Side-chain variants of a minibinder against a DUF2442 domain-containing protein

The target is a DUF2442 domain-containing protein from Gammaproteobacteria. Its binding site is an exposed strand with acidic side chains on and beside it, bordered by loops and by helices that carry basic residues. The binder is a miniprotein of 92 residues.

Target sequence: MIKIIRIEPLEGKLLRLYFSDASHGDYDLQPLIARHTELVQPLTDDNYFKRCYLELGALCWPNGLELSPANIHRKLAERQLLRYEEKVA

Starting binder sequence: GPLSFKELITIDPEHDDGILKRPKGNLAMRIKVRAFGSALGEYSPEQLIRMSDEELRELFARVLEEVRSNPAALRAAERLSEEFIEEIRRLR

Co-folded model of the target and the binder:
Amino acid sequence: MIKIIRIEPLEGKLLRLYFSDASHGDYDLQPLIARHTELVQPLTDDNYFKRCYLELGALCWPNGLELSPANIHRKLAERQLLRYEEKVA
Amino acid sequence: GPLSFKELITIDPEHDDGILKRPKGNLAMRIKVRAFGSALGEYSPEQLIRMSDEELRELFARVLEEVRSNPAALRAAERLSEEFIEEIRRLR
């Protein structure tokens, strides 16, 4: 199963996510935050947003919000936003 | 007490968010919820709703294999998978 292995915060609500298949992509959390649900509302604060962490390959926040790595990977792939580690010839 | 599938994972046919609700509790419960979330995240909510019961059971077979060595976890995972299939039926 696909896992997130590294998080790199970028500007705004953008996170660069590195996956166990040696791909990476920039995932924009702003559309999720804009839905203003109870679990995602705290992410509107930049300081809280940056408190994301990995647990067992899943993207987590301290309030119990958790995002599926497979969901993110699939959506990035569908949007042609994944980059794979380049092979050395 | 026993957790319902709705308390752990939200399926929203209008939004493809991949949100998991982290349960309070031990590491074994969190591992199990993440196994479900990983398998389900491979598909959009629209794709999951269109799957037959047989296709959904095949999807969950991967989750069940991960917990097979623990009989209590296996029973809980079997119950959660059946609850998920029933929720999908309700959304169809």

In the starting design, the binder's second strand and the following loop pair through their backbone with target G64, E66 and S68. Binder D16 and D17 form salt bridges with target R74 and R35 respectively, while binder R22, R30 and R34 gather around target E55. All structures and binding outcomes described here are computed predictions, and none has been measured. Each design is compared with its parent, the best design up to that point, and mutations always refer to the binder.

The first design, H15Q+A39L, is predicted to destabilize the complex with the target. In the parent, loop residue H15 lies against target R35 and hydrogen-bonds to it, while A39 in the first helix has no lasting contact. The variant cannot be placed reliably on the target, so its contacts are unknown, and neither mutation can be blamed separately.

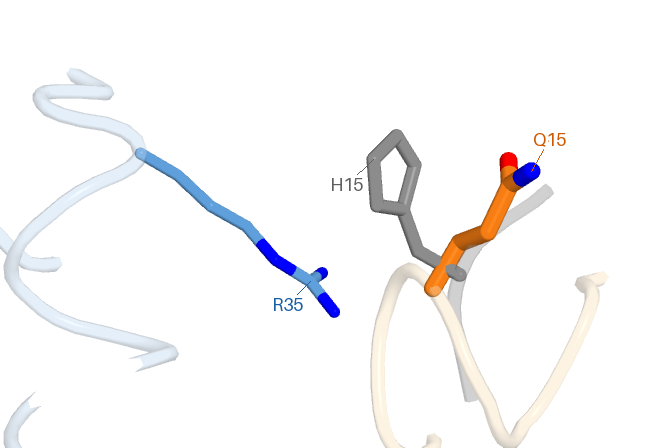
H15Q is shown beside target R35, with the old side chain gray, the new one orange and the target blue. Dashes in these pictures mark polar contacts in a single prediction; a bond that most other predictions lack is treated as absent in the text.

Against the target, A39V makes for a far worse predicted binder. Again the bound arrangement is too uncertain to interpret. A β-branched valine may fit poorly in this parent's helix, but no contact establishes that explanation, and the starting design remains the parent.

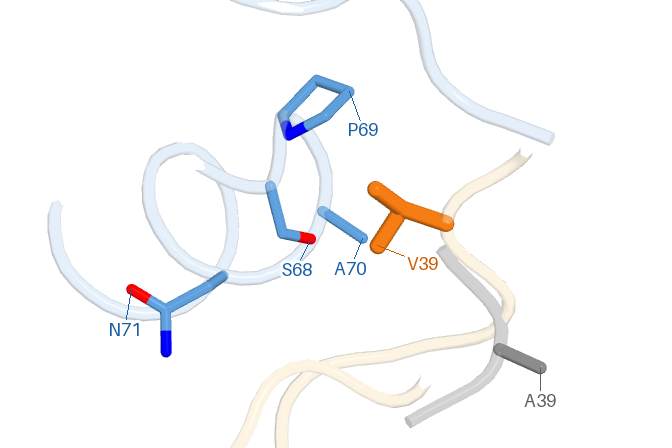
A39V is laid onto the parent's pose, near target S68, P69, A70 and N71.

The K21M mutation leaves predicted affinity about the same. Lysine and methionine at this second-strand position both only graze target L39 and G64, which suggests that the charge contributes little. Lysine is retained.

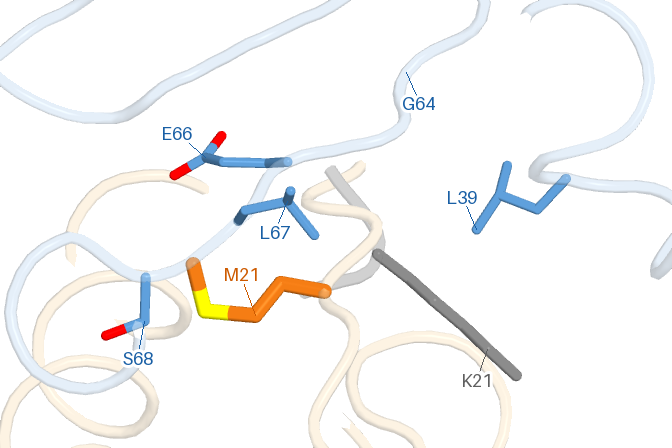
K21M is shown with target L39, G64, E66, L67 and S68.

K32A is expected to strengthen the complex greatly. Neither side chain at this first-helix position makes a persistent contact with the target, although binder R22 gains a hydrogen bond to the backbone of target W61. The effect is presumably indirect, with the small, helix-favoring alanine perhaps helping the binder settle into its bound shape. K32A is carried forward.

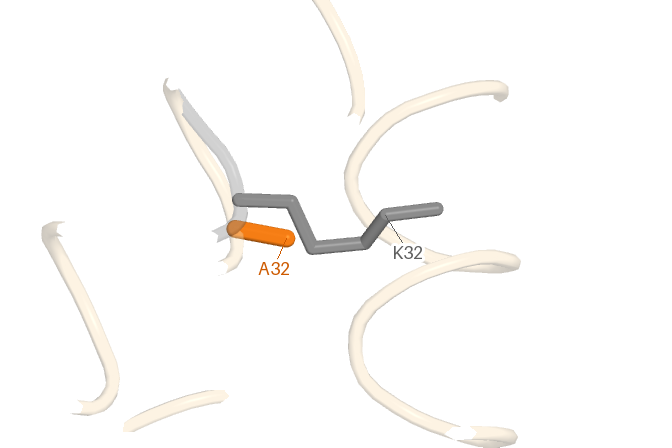
K32A is shown with no target residue close enough to be drawn.

If the binder undergoes R34H, its complex is predicted to form about as readily. From the first helix, arginine makes salt bridges with target E55 and E66, hydrogen-bonds to the E55 backbone and rests against E55, L56 and A58. Histidine instead contacts target L56 and hydrogen-bonds to its backbone. The arrangements appear to be of similar value, and the parent keeps arginine.

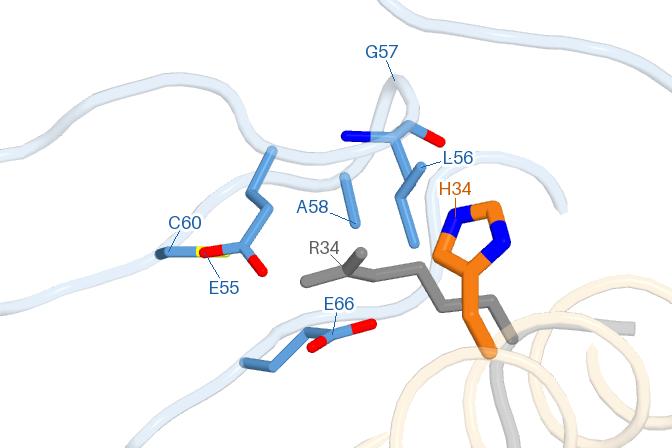
R34H is shown with target E55, L56, G57, A58, C60 and E66.

G18L stabilizes the modelled complex. In the second strand, glycine's backbone hydrogen bond with target S68 gives way to leucine packing against target N71. Binder D17 gains a salt bridge with target K75 but leaves target L32, binder D16 loses its hydrogen bond to target N71, and binder I19 leaves target L65. The new packing and charge pairing apparently outweigh these losses, and G18L joins K32A in the parent.

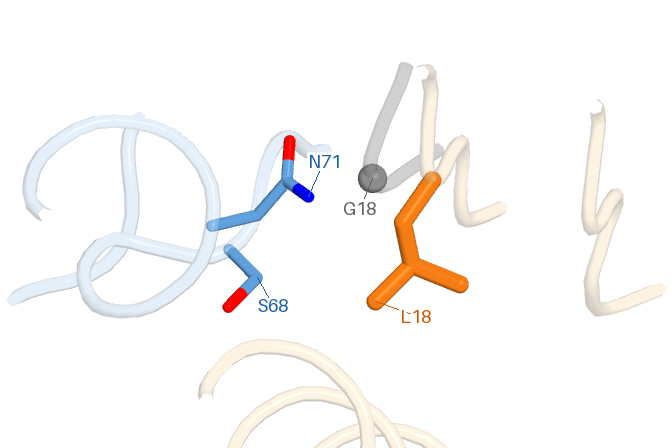
G18L is shown with target S68 and N71.

I19Y+R34P makes for a worse predicted binder. Isoleucine in the second strand contacts only target L32, whereas tyrosine also reaches L39, V40, L65 and L67 and hydrogen-bonds to T37. Proline touches target E66 but gives up arginine's salt bridges. Binder L18 leaves target N71, and binder R22 trades contacts with target Y53 and G64 for new ones with E55 and E66. A proline within the helix may cost more than the tyrosine adds, though the design does not separate them. Neither is kept.

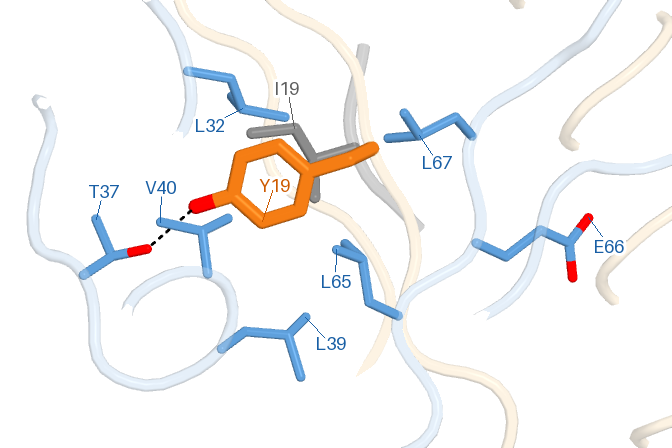
I19Y is shown with target L32, T37, L39, V40, L65, E66 and L67.

The L20H+R30Y mutations severely compromise predicted affinity. In the second strand, histidine preserves leucine's backbone hydrogen bond and packing with target E66 and also touches S68. In the first helix, tyrosine meets target E66 through packing and a hydrogen bond, replacing arginine's salt bridge with target E55. Binder R34 also loses hold of E55, and binder R22 loses its hydrogen bond to target Y53. Poorer charge pairing at E55 is a plausible cause, but either mutation could be responsible.

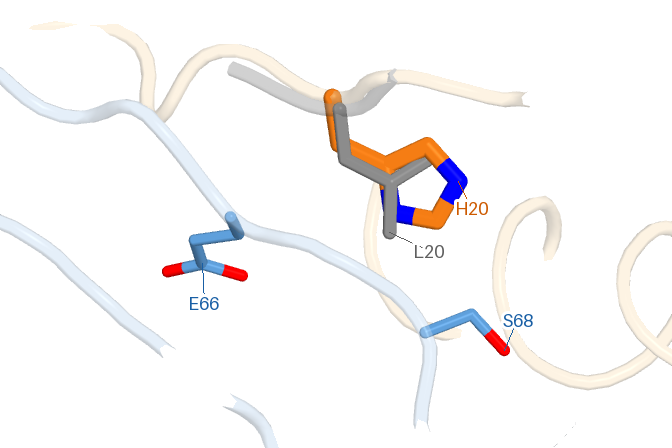
L20H is shown with target E66 and S68.

H15D is expected to weaken the complex greatly. Aspartate keeps histidine's packing against target R35 and adds a salt bridge to it, while binder D12 and G41 gain contacts with target R35 and R74 respectively. These contacts do not explain the result. One possibility is that another acid beside binder E14, D16 and D17 strains the loop. Histidine stays.

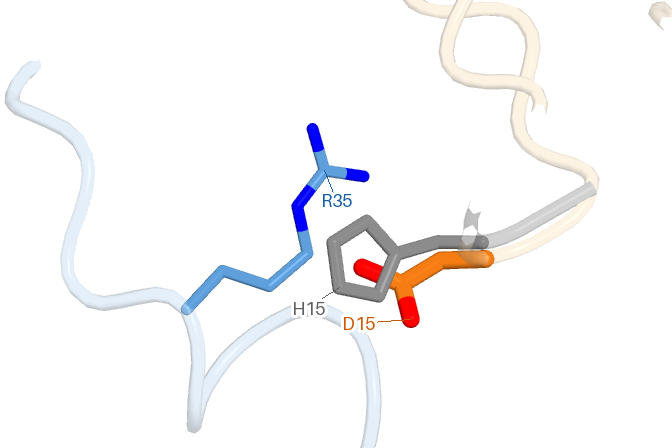
H15D is shown with target R35.

If the binder undergoes R34H+A39V, its complex is predicted to form more readily. Histidine replaces arginine's salt bridges with packing against target L56 and hydrogen bonds to the L56 backbone and to target E66, with which binder R22 now forms a salt bridge. Valine brushes target M1, which alanine does not steadily reach. A39V fares very poorly in the starting design, so its effect seems to depend on the accompanying mutations. Both changes pass into the parent.

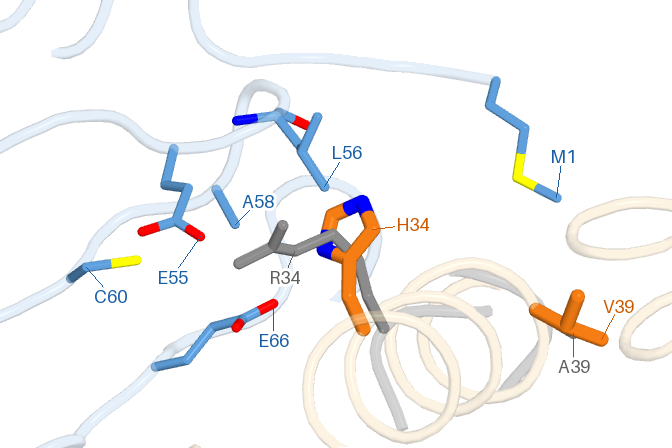
R34H+A39V is shown with target M1, E55, L56, A58, C60 and E66.

The reversion H34R leaves the stability of the modelled complex essentially unchanged. Arginine recovers its salt bridges with target E55 and E66 but gives up target L56, and binder D16 no longer lies against target K75. Since histidine and arginine again perform alike, the preceding gain probably owes more to V39, in a background containing K32A and G18L. The parent keeps H34.

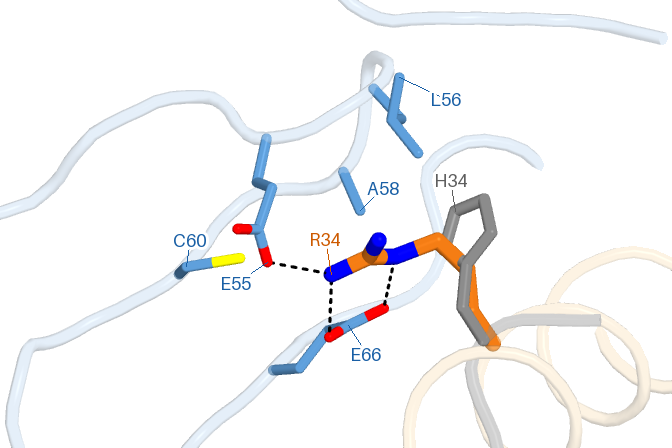
H34R is shown with target E55, L56, A58, C60 and E66.

Against the target, V39L makes for a worse predicted binder. Leucine packs against target M1 where valine only grazes it, so closer contact brings no benefit here. The longer side chain may be harder to accommodate, and valine is retained.

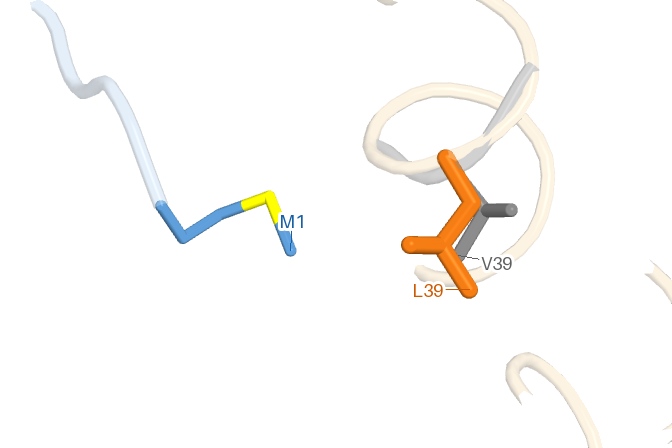
V39L is shown with target M1.

The L20R+E66T mutations sharply reduce computed affinity. Arginine preserves leucine's backbone pairing and packing with target E66 and adds a salt bridge. In the third helix, the binder's own E66 rests against target M1, a contact that threonine loses. The penalty may reflect that loss, threonine's low helix propensity or a need for leucine in the strand, and this design cannot distinguish among them.

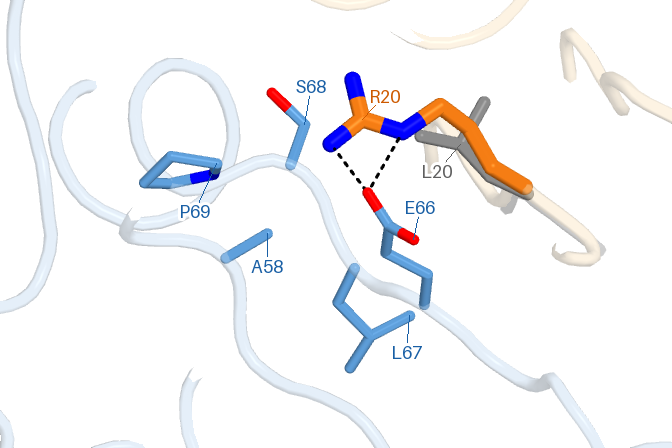
L20R is shown with target A58, E66, L67, S68 and P69.

K21N+E66L is expected to leave the complex about as strong as before. Asparagine touches target L39 as the parent's lysine does, and leucine takes over glutamate's packing against target M1. Both contacts thus survive the loss of charge, and the parent is unchanged.

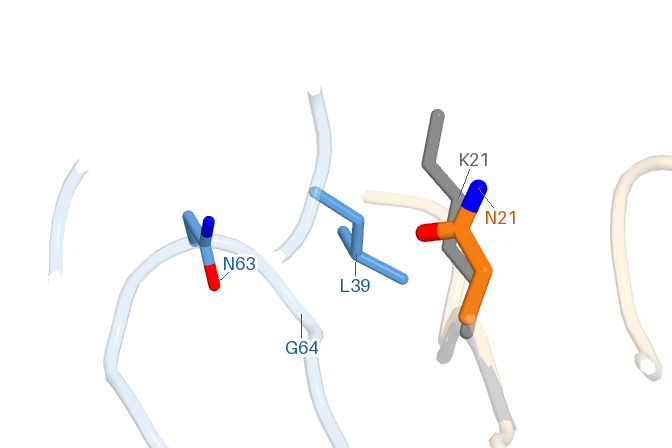
K21N is shown with target L39, N63 and G64.

With E66L alone, the complex is predicted to form about as readily. Glutamate and leucine both lie against target M1, which suggests that this contact depends more on side-chain reach than on charge. The result also implies that K21N has little effect of its own. Glutamate is kept.

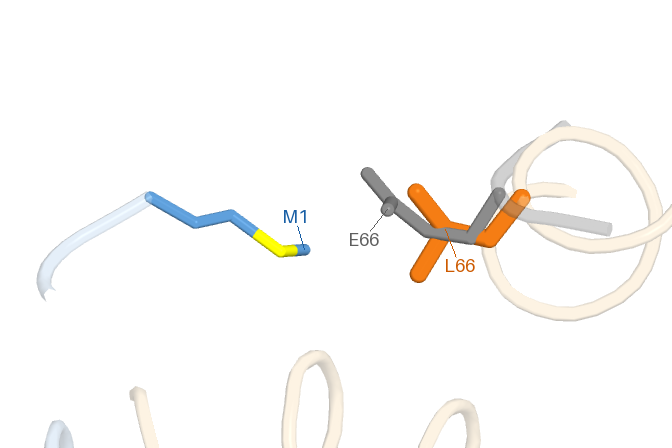
Binder E66L is shown with target M1.

D16Y+R22I is predicted to destabilize the complex severely. In the parent's second strand, D16 forms a salt bridge with target R74 and contacts K75. Loop residue R22 forms salt bridges with target E55 and E66, lies across C60, G64 and E66, and pairs with the G64 backbone. The variant yields no dependable bound structure. Removing charge pairs at both ends of the strand is a likely cause, although each mutation's share is unknown.

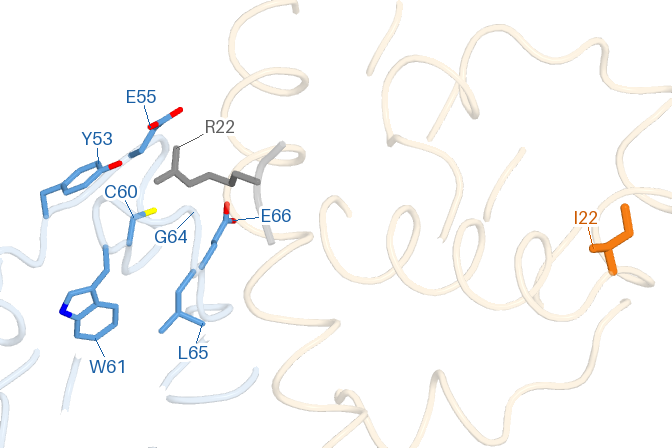
R22I is laid onto the parent's pose, with target Y53, E55, C60, W61, G64, L65 and E66.

G41S makes for a worse predicted binder. Glycine in the first helix forms a backbone hydrogen bond with target N71, whereas serine hydrogen-bonds to target S68 and touches A70. Binder G37 loses its backbone hydrogen bond to target S68, and binder E66 leaves target M1. Even a small side chain appears to disturb the close approach of this helix.

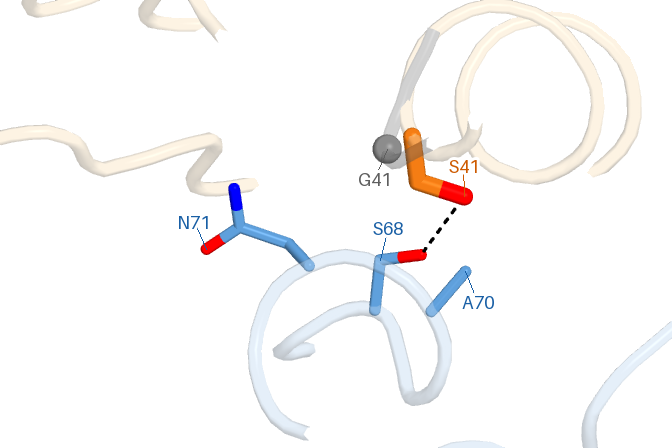
G41S is shown with target S68, A70 and N71.

The best design overall carries G18L+K32A+R34H+A39V. It is predicted to bind far better than the starting design, and its interface is modelled with confidence.

Final binder sequence: GPLSFKELITIDPEHDDLILKRPKGNLAMRIAVHAFGSVLGEYSPEQLIRMSDEELRELFARVLEEVRSNPAALRAAERLSEEFIEEIRRLR

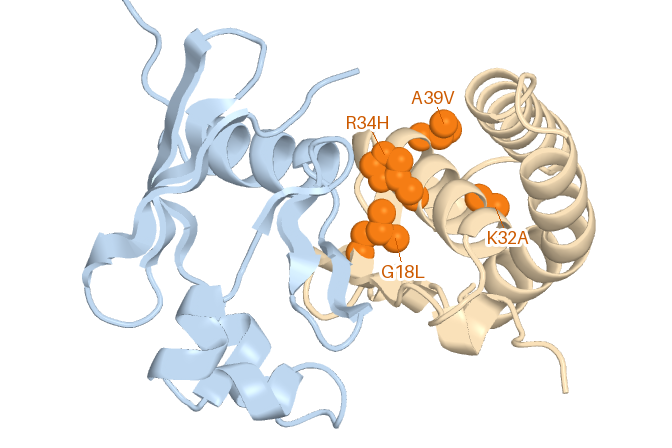
The whole final complex is shown with the target pale blue, the binder pale orange and the side chains that differ from the start as orange spheres.

The predictions favor a binder that pairs its backbone with target G64 and E66 through positions 22 and 20, with complementary charges at either end. Acidic binder residues D12, D16 and D17 meet the basic patch of target R35, R74 and K75, while binder R22 and R30 meet the acidic patch around target E55. Between them, nonpolar binder L18, I19 and L20 cover target N71, L32 and E66 respectively. The support for positions 16, 19, 20, 22 and 30 comes from contacts and paired mutations, and that for 12 and 17 from contacts alone.

In the binder's first helix, the predictions favor alanine over lysine at 32, histidine or arginine at 34, and glycine at 41. Valine suits position 39 in designs that already carry A32 and L18. Binder position 21 tolerates lysine, methionine or asparagine, and 66 accepts glutamate or leucine against target M1. The predictions disfavor aspartate at 15, leucine at 39 and serine at 41, along with the combinations that put proline in the helix or replace L20, D16, R22 or R30. An added contact is no guarantee of better predicted binding, since several designs gain a salt bridge or extra packing and still fall behind their parent.